# Mutating a minibinder against a Variovorax hemerythrin-like protein

The target is a hemerythrin-like metal-binding protein from Variovorax.

Target sequence: MAMLDRSDGMPLGLPFMDRARERFAWRLAQVDEAADAALPGAWRELLAYAAEHFACEDIWMRASGFASRKDHAAQHRVVVEVMREGAVHATEGRLAQVREMACQLRDWYERHVRTMDAPLARHLRTQRSGRRSAGAQPRDDFAARPPLRRAGQHALPR

Starting binder: MSKYIFLLFFLNQIIDFRDEKKKGGLTKEDADEFIKKIREEAEKKGFNTDDIIDILEKILFSDD

Predicted complex (target, then binder):
Amino acid sequence: MAMLDRSDGMPLGLPFMDRARERFAWRLAQVDEAADAALPGAWRELLAYAAEHFACEDIWMRASGFASRKDHAAQHRVVVEVMREGAVHATEGRLAQVREMACQLRDWYERHVRTMDAPLARHLRTQRSGRRSAGAQPRDDFAARPPLRRAGQHALPR
Amino acid sequence: MSKYIFLLFFLNQIIDFRDEKKKGGLTKEDADEFIKKIREEAEKKGFNTDDIIDILEKILFSDD
Repeated sequence: MAMLDRSDGMPLGLPFMDRARERFAWRLAQVDEAADAALPGAWRELLAYAAEHFACEDIWMRASGFASRKDHAAQHRVVVEVMREGAVHATEGRLAQVREMACQLRDWYERHVRTMDAPLARHLRTQRSGRRSAGAQPRDDFAARPPLRRAGQHALPR
Repeated sequence: MSKYIFLLFFLNQIIDFRDEKKKGGLTKEDADEFIKKIREEAEKKGFNTDDIIDILEKILFSDD
């Protein structure tokens, strides 16, 4: 029951991260809903968004010192390469493979939000709550900051 | 079927595996067992796993 809606299980709580998650999900939905004739275009739009968004996220993760930064960036690179191959499949008319790839990509993105974005959002919310009266987060420019941290050895069971 | 679809599938399993092993980190034995499981699942589906294993190992042993 509580996990079906917006009871208290909201995963992020930072506008720029929530907006990015919603945009990714919306573009995935456009892929899922696309008829065969529209699928290659919908996939290319998703790929273009993902490549830009992940690049911005990588910069923002570095600037914030996010613990899983290197693992995060490695996954981004692999996923973008997979999506580029999906665009090739779409151009060559192998649309069933594009649709299966979309299914796996959705599963990956849900994990990515849970294991990477939610921990980052939690960290930033704690920092934002303590500094909100000081205007600690003035803009939503994801590409603004250099990196700080690395990934992997920390972020154990949550 | 494209090996890239299976790459995503196994990436998802790696993420779940690391979640479960997170408190102690991954040992070489944990990783070897997991790679063996990936091979077995891919063989059930009839896919060559060599390229996939190399990519997945890089992710498994990625450090910060």

All structures and effects on binding described here are computed predictions, not measurements.

## Round 1: p.Ile5Asn, p.Leu8Trp, p.Lys22Leu, p.Ser62Glu

With these four mutations, predicted affinity falls sharply from that of the starting binder, our first reference. On the binder's first helix, Ile5 lies against target Gln97, Glu100 and Met101, and Leu8 against target Val82, Gln104 and Leu105; binder Lys22 and Ser62 make little or no contact. The variant cannot be placed reliably on the target. Crowding by tryptophan is plausible, but no mutation can be blamed individually.

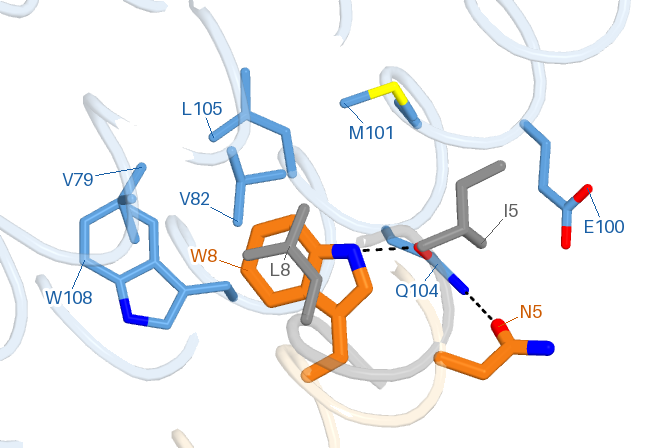
Binder p.Leu8Trp and p.Ile5Asn near target Val82, Met101 and Leu105, with old side chains gray, new ones orange and target residues blue. These views use one predicted model apiece and draw its polar contacts as dashes; only those that persist from model to model count as bonds in the text.

## Round 2: p.Tyr4Lys

The p.Tyr4Lys variant is inferior by the score. Binder Tyr4 rests on target Val82 and Glu85, and with lysine the docking becomes uncertain. A positive charge near the glutamate apparently cannot replace the ring's broad surface.

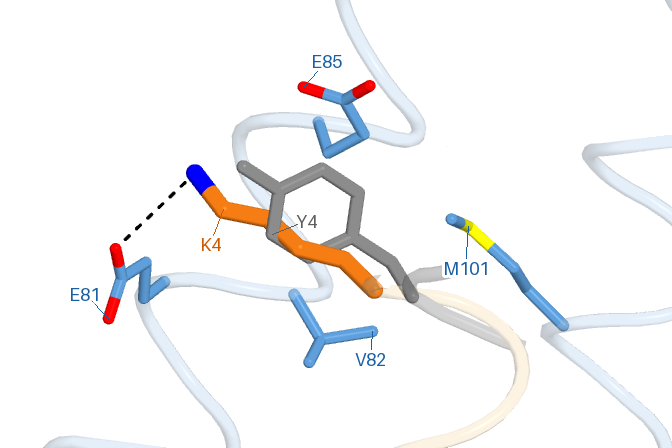
Binder p.Tyr4Lys beside target Glu81, Val82 and Glu85.

## Round 3: p.Leu7Gln, p.Leu11Phe, p.Ile59Lys, p.Asp63His

Together, these mutations are expected to hurt badly. Binder Leu7 and, from the third helix, Ile59 cover target Val78, while binder Leu11 meets target Gln75 and Trp108; the binder's Asp63 has no stable partner. No dependable complex emerges. Polar groups around the valine, or a bulkier residue at position 11, could be responsible.

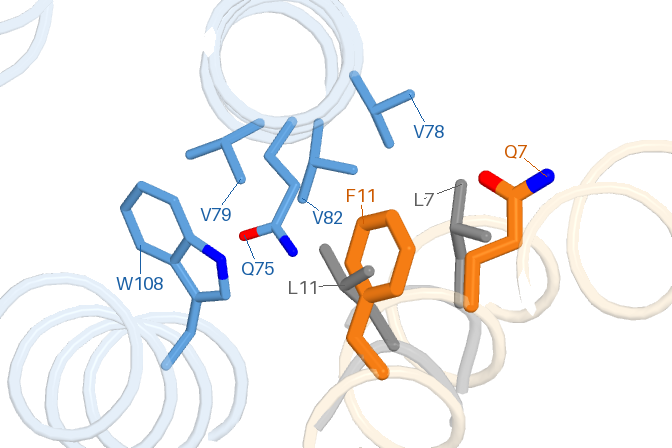
Binder p.Leu11Phe and p.Leu7Gln near target Gln75, Val78 and Trp108.

## Round 4: p.Arg18Gln

Predicted affinity is essentially unchanged by p.Arg18Gln, so the reference stays. Arg18, on the binder's first helix, forms a salt bridge with target Asp71, whereas glutamine finds no lasting contact. The bridge seems worth little as arginine makes it.

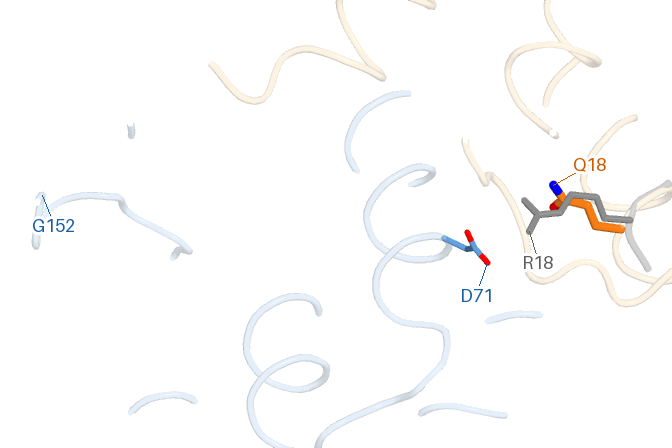
Binder p.Arg18Gln beside target Asp71.

## Round 5: p.Leu8Gln

On its own, p.Leu8Gln makes predicted affinity fall steeply. Binder Leu8 fits among target Val82, Gln104 and Leu105, and the glutamine variant has no well-defined binding mode. An amide probably pays heavily for shedding water in this largely nonpolar spot.

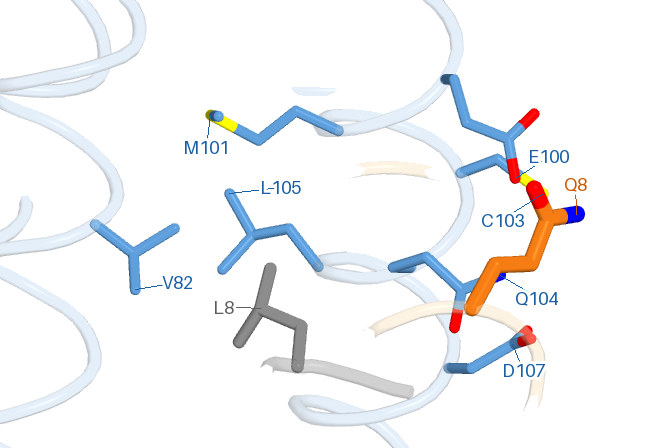
Binder p.Leu8Gln, overlaid on the reference pose, near target Val82, Gln104 and Leu105.

## Round 6: p.Phe9Gly

By the score, p.Phe9Gly is far inferior. The binder's Phe9 leans on target Gln104, and without it the complex is poorly determined. Glycine both removes that packing and tends to destabilize helices, so either effect may contribute.

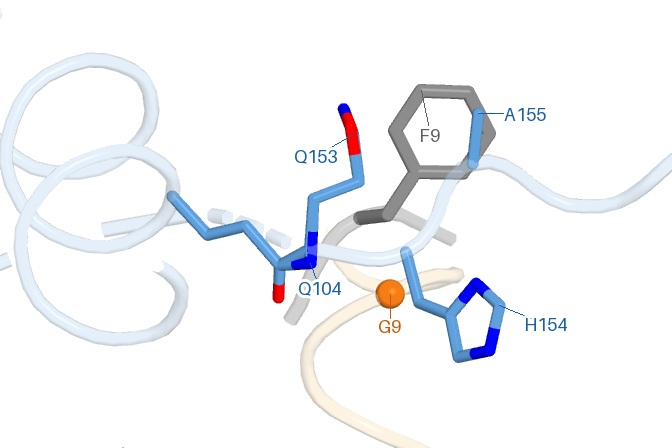
Binder p.Phe9Gly near target Gln104 and His154.

## Round 7: p.Tyr4Arg

The mutation p.Tyr4Arg is expected to hurt. Arginine replaces the ring that covers target Val82 and Glu85 and, like lysine, leaves the binder's placement unresolved. Both results suggest that this site values aromatic packing over positive charge.

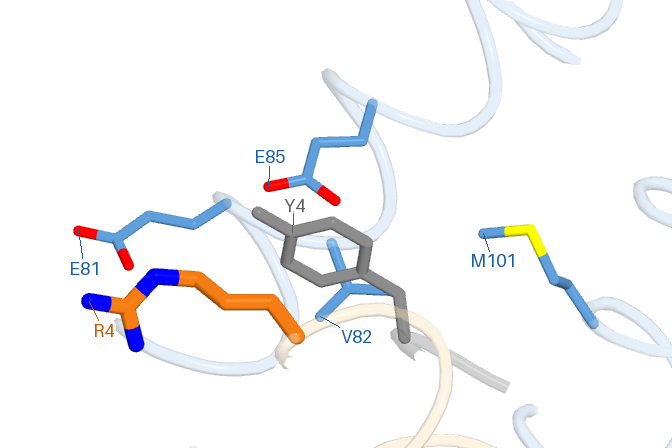
Binder p.Tyr4Arg beside target Glu81, Val82 and Glu85.

## Round 8: p.Asn12Ile

Predicted affinity falls a long way with p.Asn12Ile. Midway along the binder's first helix, Asn12 hydrogen-bonds to the backbone of target Gln104 and Trp108 and nestles against Asp107, Trp108 and Arg111. Isoleucine's side chain cannot make those bonds, which may be why no convincing complex is predicted.

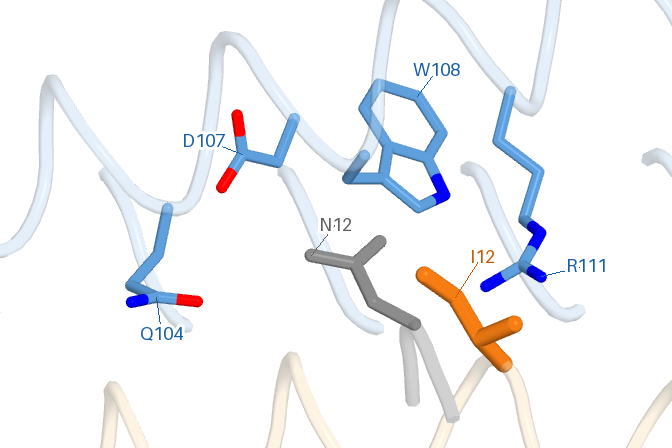
Binder p.Asn12Ile among target Gln104, Asp107, Trp108 and Arg111.

## Round 9: p.Ile15Tyr

The score ranks p.Ile15Tyr as far inferior. Binder Ile15 sits among target Gln75, Arg111 and Thr115. The tyrosine variant cannot be docked with confidence, perhaps because its long ring overfills a space suited to a compact side chain.

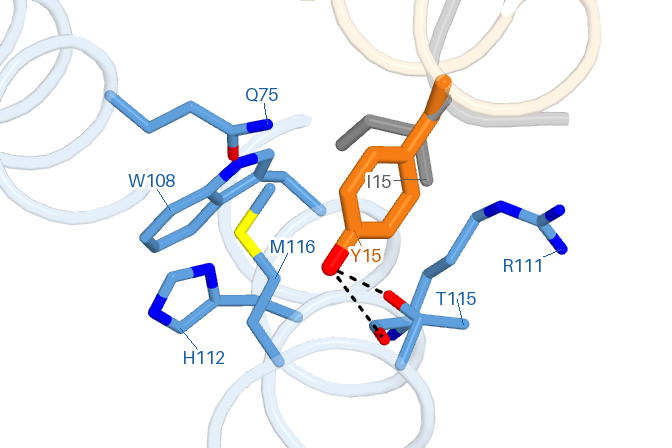
Binder p.Ile15Tyr among target Gln75, Arg111 and Thr115.

## Round 10: p.Asn12Thr

Introducing p.Asn12Thr is expected to hurt severely, and the starting binder remains the reference. The binding mode again becomes uncertain. Threonine is polar, but short and branched, and probably cannot reproduce asparagine's bonds to the backbone of target Gln104 and Trp108. Geometry appears to matter here as well as polarity.

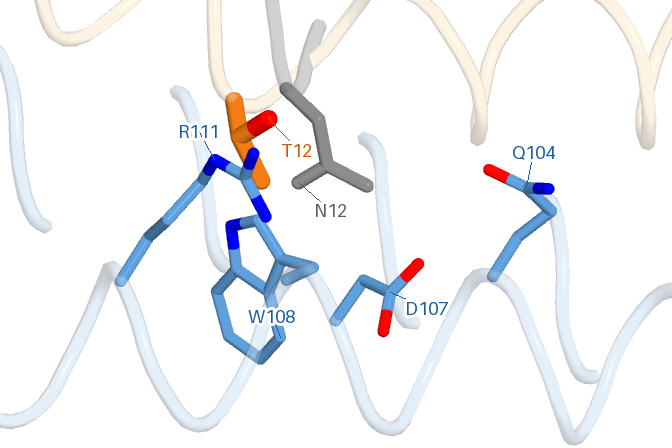
Binder p.Asn12Thr, overlaid on the reference pose, near target Gln104 and Trp108.

## Round 11: p.Ser2Asp

Predicted affinity rises with p.Ser2Asp, and this variant becomes the reference. In the binder's N-terminal loop, Ser2 makes a backbone hydrogen bond to target Gln97; aspartate hydrogen-bonds to target His89. A carboxylate suits histidine and may anchor this end. Elsewhere, binder Tyr4 picks up target Glu81, although binder Asp64 approaches the like-charged target Asp71.

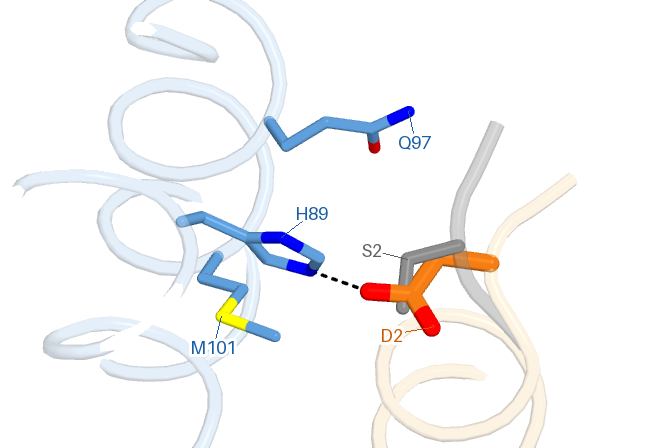
Binder p.Ser2Asp near target His89 and Gln97.

## Round 12: p.Arg18Lys

The p.Arg18Lys variant is superior by the score and is carried forward. Lysine keeps the salt bridge to target Asp71, so the contacts alone do not explain the gain. Since glutamine matches arginine without any bridge, lysine may simply form the pair with better geometry.

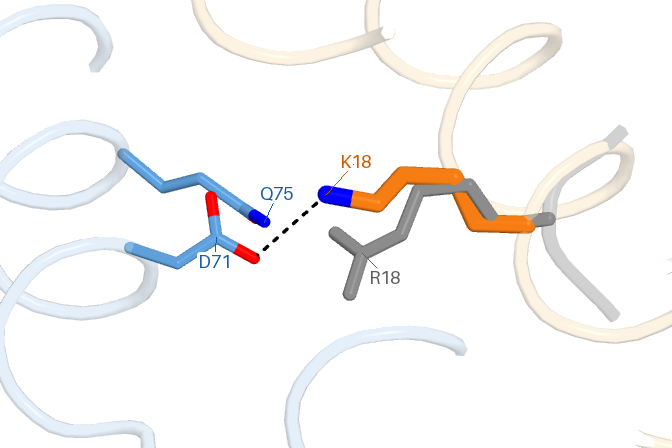
Binder p.Arg18Lys beside target Asp71 and Gln75.

## Round 13: p.Ile5Thr, p.Phe9Ile, p.Lys45Leu, p.Asp64Asn

This combination is expected to help, and all four mutations enter the reference. Binder Thr5 keeps target Met101 and trades Gln97 and Glu100 for Gln104, which binder Ile9 also touches, as phenylalanine does. Position 45, on the second helix, stays off the interface. Binder Asn64 only grazes target Ser68, and losing the charge may relieve repulsion from target Asp71.

The packing also shifts: binder Ile52 takes over from Leu7 on target Val78, binder Leu8 gains target Val82 while leaving Trp108, and binder Asp2 settles against target His89. No single mutation can take the credit.

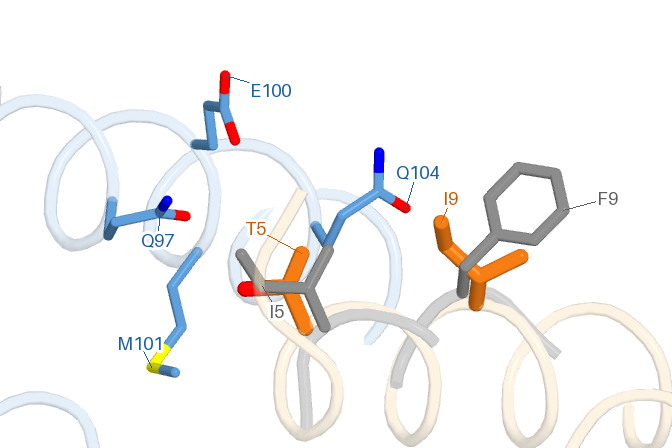
Binder p.Ile5Thr and p.Phe9Ile near target Met101 and Gln104.

## Round 14: p.Gln13Lys

With p.Gln13Lys, predicted affinity falls. Neither side chain at this first-helix position holds a target contact, so the effect is probably indirect. Binder Thr5 loses target Met101 and Gln104, and binder Ile52 loses target Val78, while binder Leu7 and Leu8 return to target Val78 and Trp108, respectively.

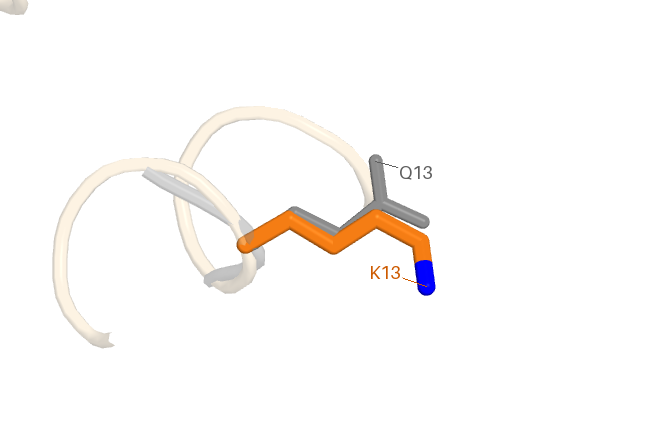
Binder p.Gln13Lys, with no target residue close enough to draw.

## Round 15: p.Leu56Gln

The mutation p.Leu56Gln is expected to hurt greatly. Leu56 reaches from the binder's third helix onto target Val78, a hydrophobic contact that glutamine does not keep. Binder Ile52 and Thr5 also lose their packing, although binder Leu8 regains target Trp108. The leucine seems to help seat the wider interface.

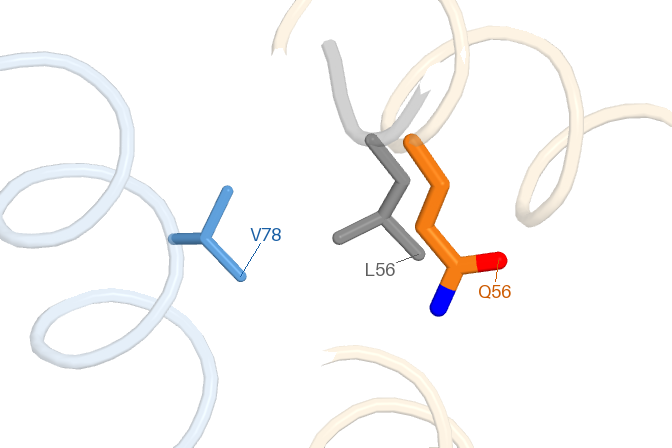
Binder p.Leu56Gln beside target Val78.

## Round 16: p.Leu56Phe

The p.Leu56Phe variant is far inferior by the score. Phenylalanine also loses target Val78, and packing is lost between binder Asp2 and target His89 and between binder Thr5 and target Met101 and Gln104. Binder Tyr4 does gain target Glu81. Hydrophobicity alone appears insufficient at position 56; leucine's shape probably matters too.

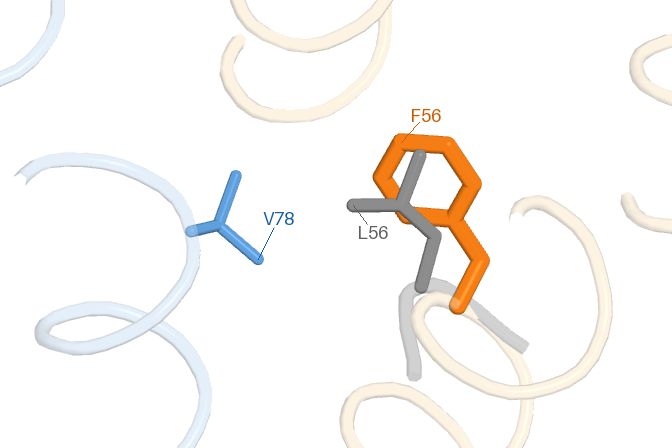
Binder p.Leu56Phe beside target Val78.

## Round 17: p.Tyr4Lys

Made on the current reference, p.Tyr4Lys again causes predicted affinity to fall. This time lysine is modelled against target Val82 and Glu85, like tyrosine, but binder Asp2 comes close to the like-charged Glu85 and binder Thr5 loses target Met101. A flexible chain may touch the same residues without positioning the binder as the ring does.

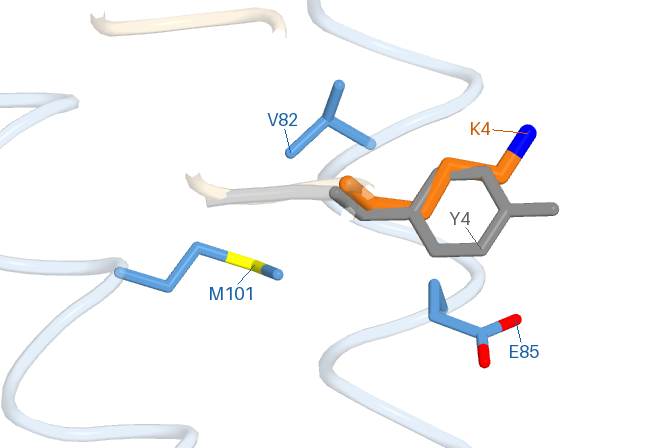
Binder p.Tyr4Lys near target Val82, Glu85 and Met101.

## The resulting design

The best design is that of round 13, far superior to the start by the score and with a confidently predicted interface. It carries p.Ser2Asp, p.Ile5Thr, p.Phe9Ile, p.Arg18Lys, p.Lys45Leu and p.Asp64Asn.

Final binder: MDKYTFLLIFLNQIIDFKDEKKKGGLTKEDADEFIKKIREEAEKLGFNTDDIIDILEKILFSDN

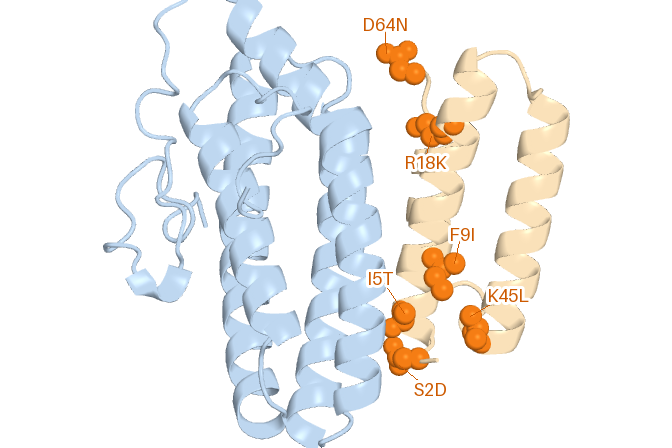
The final complex, with the target pale blue, the binder pale orange and side chains that differ from the start as orange spheres.

## What this target wants

The predictions favor a closely fitted nonpolar core. On the binder's first helix, that means tyrosine at 4 over target Val82 and Glu85, leucine at 8 against target Val82 and Leu105, and a compact isoleucine at 15. From the third helix, binder Ile52, Ile55 and Leu56 cover target Val78. Within this interface, binder position 12 favors asparagine, bonded to the target backbone.

At the edges, the predictions prefer aspartate at 2 for target His89 and lysine at 18 for target Asp71. Binder Asp16 and Asp19 pair with target Arg111 and Arg114, though neither is tested by mutation. Threonine at 5 and isoleucine at 9 are accepted, at least in combination.

The predictions disfavor glutamine at 8 or 56, aromatic replacements at 15 or 56, glycine at 9, β-branched residues at 12, and positive charge at 4 or 13.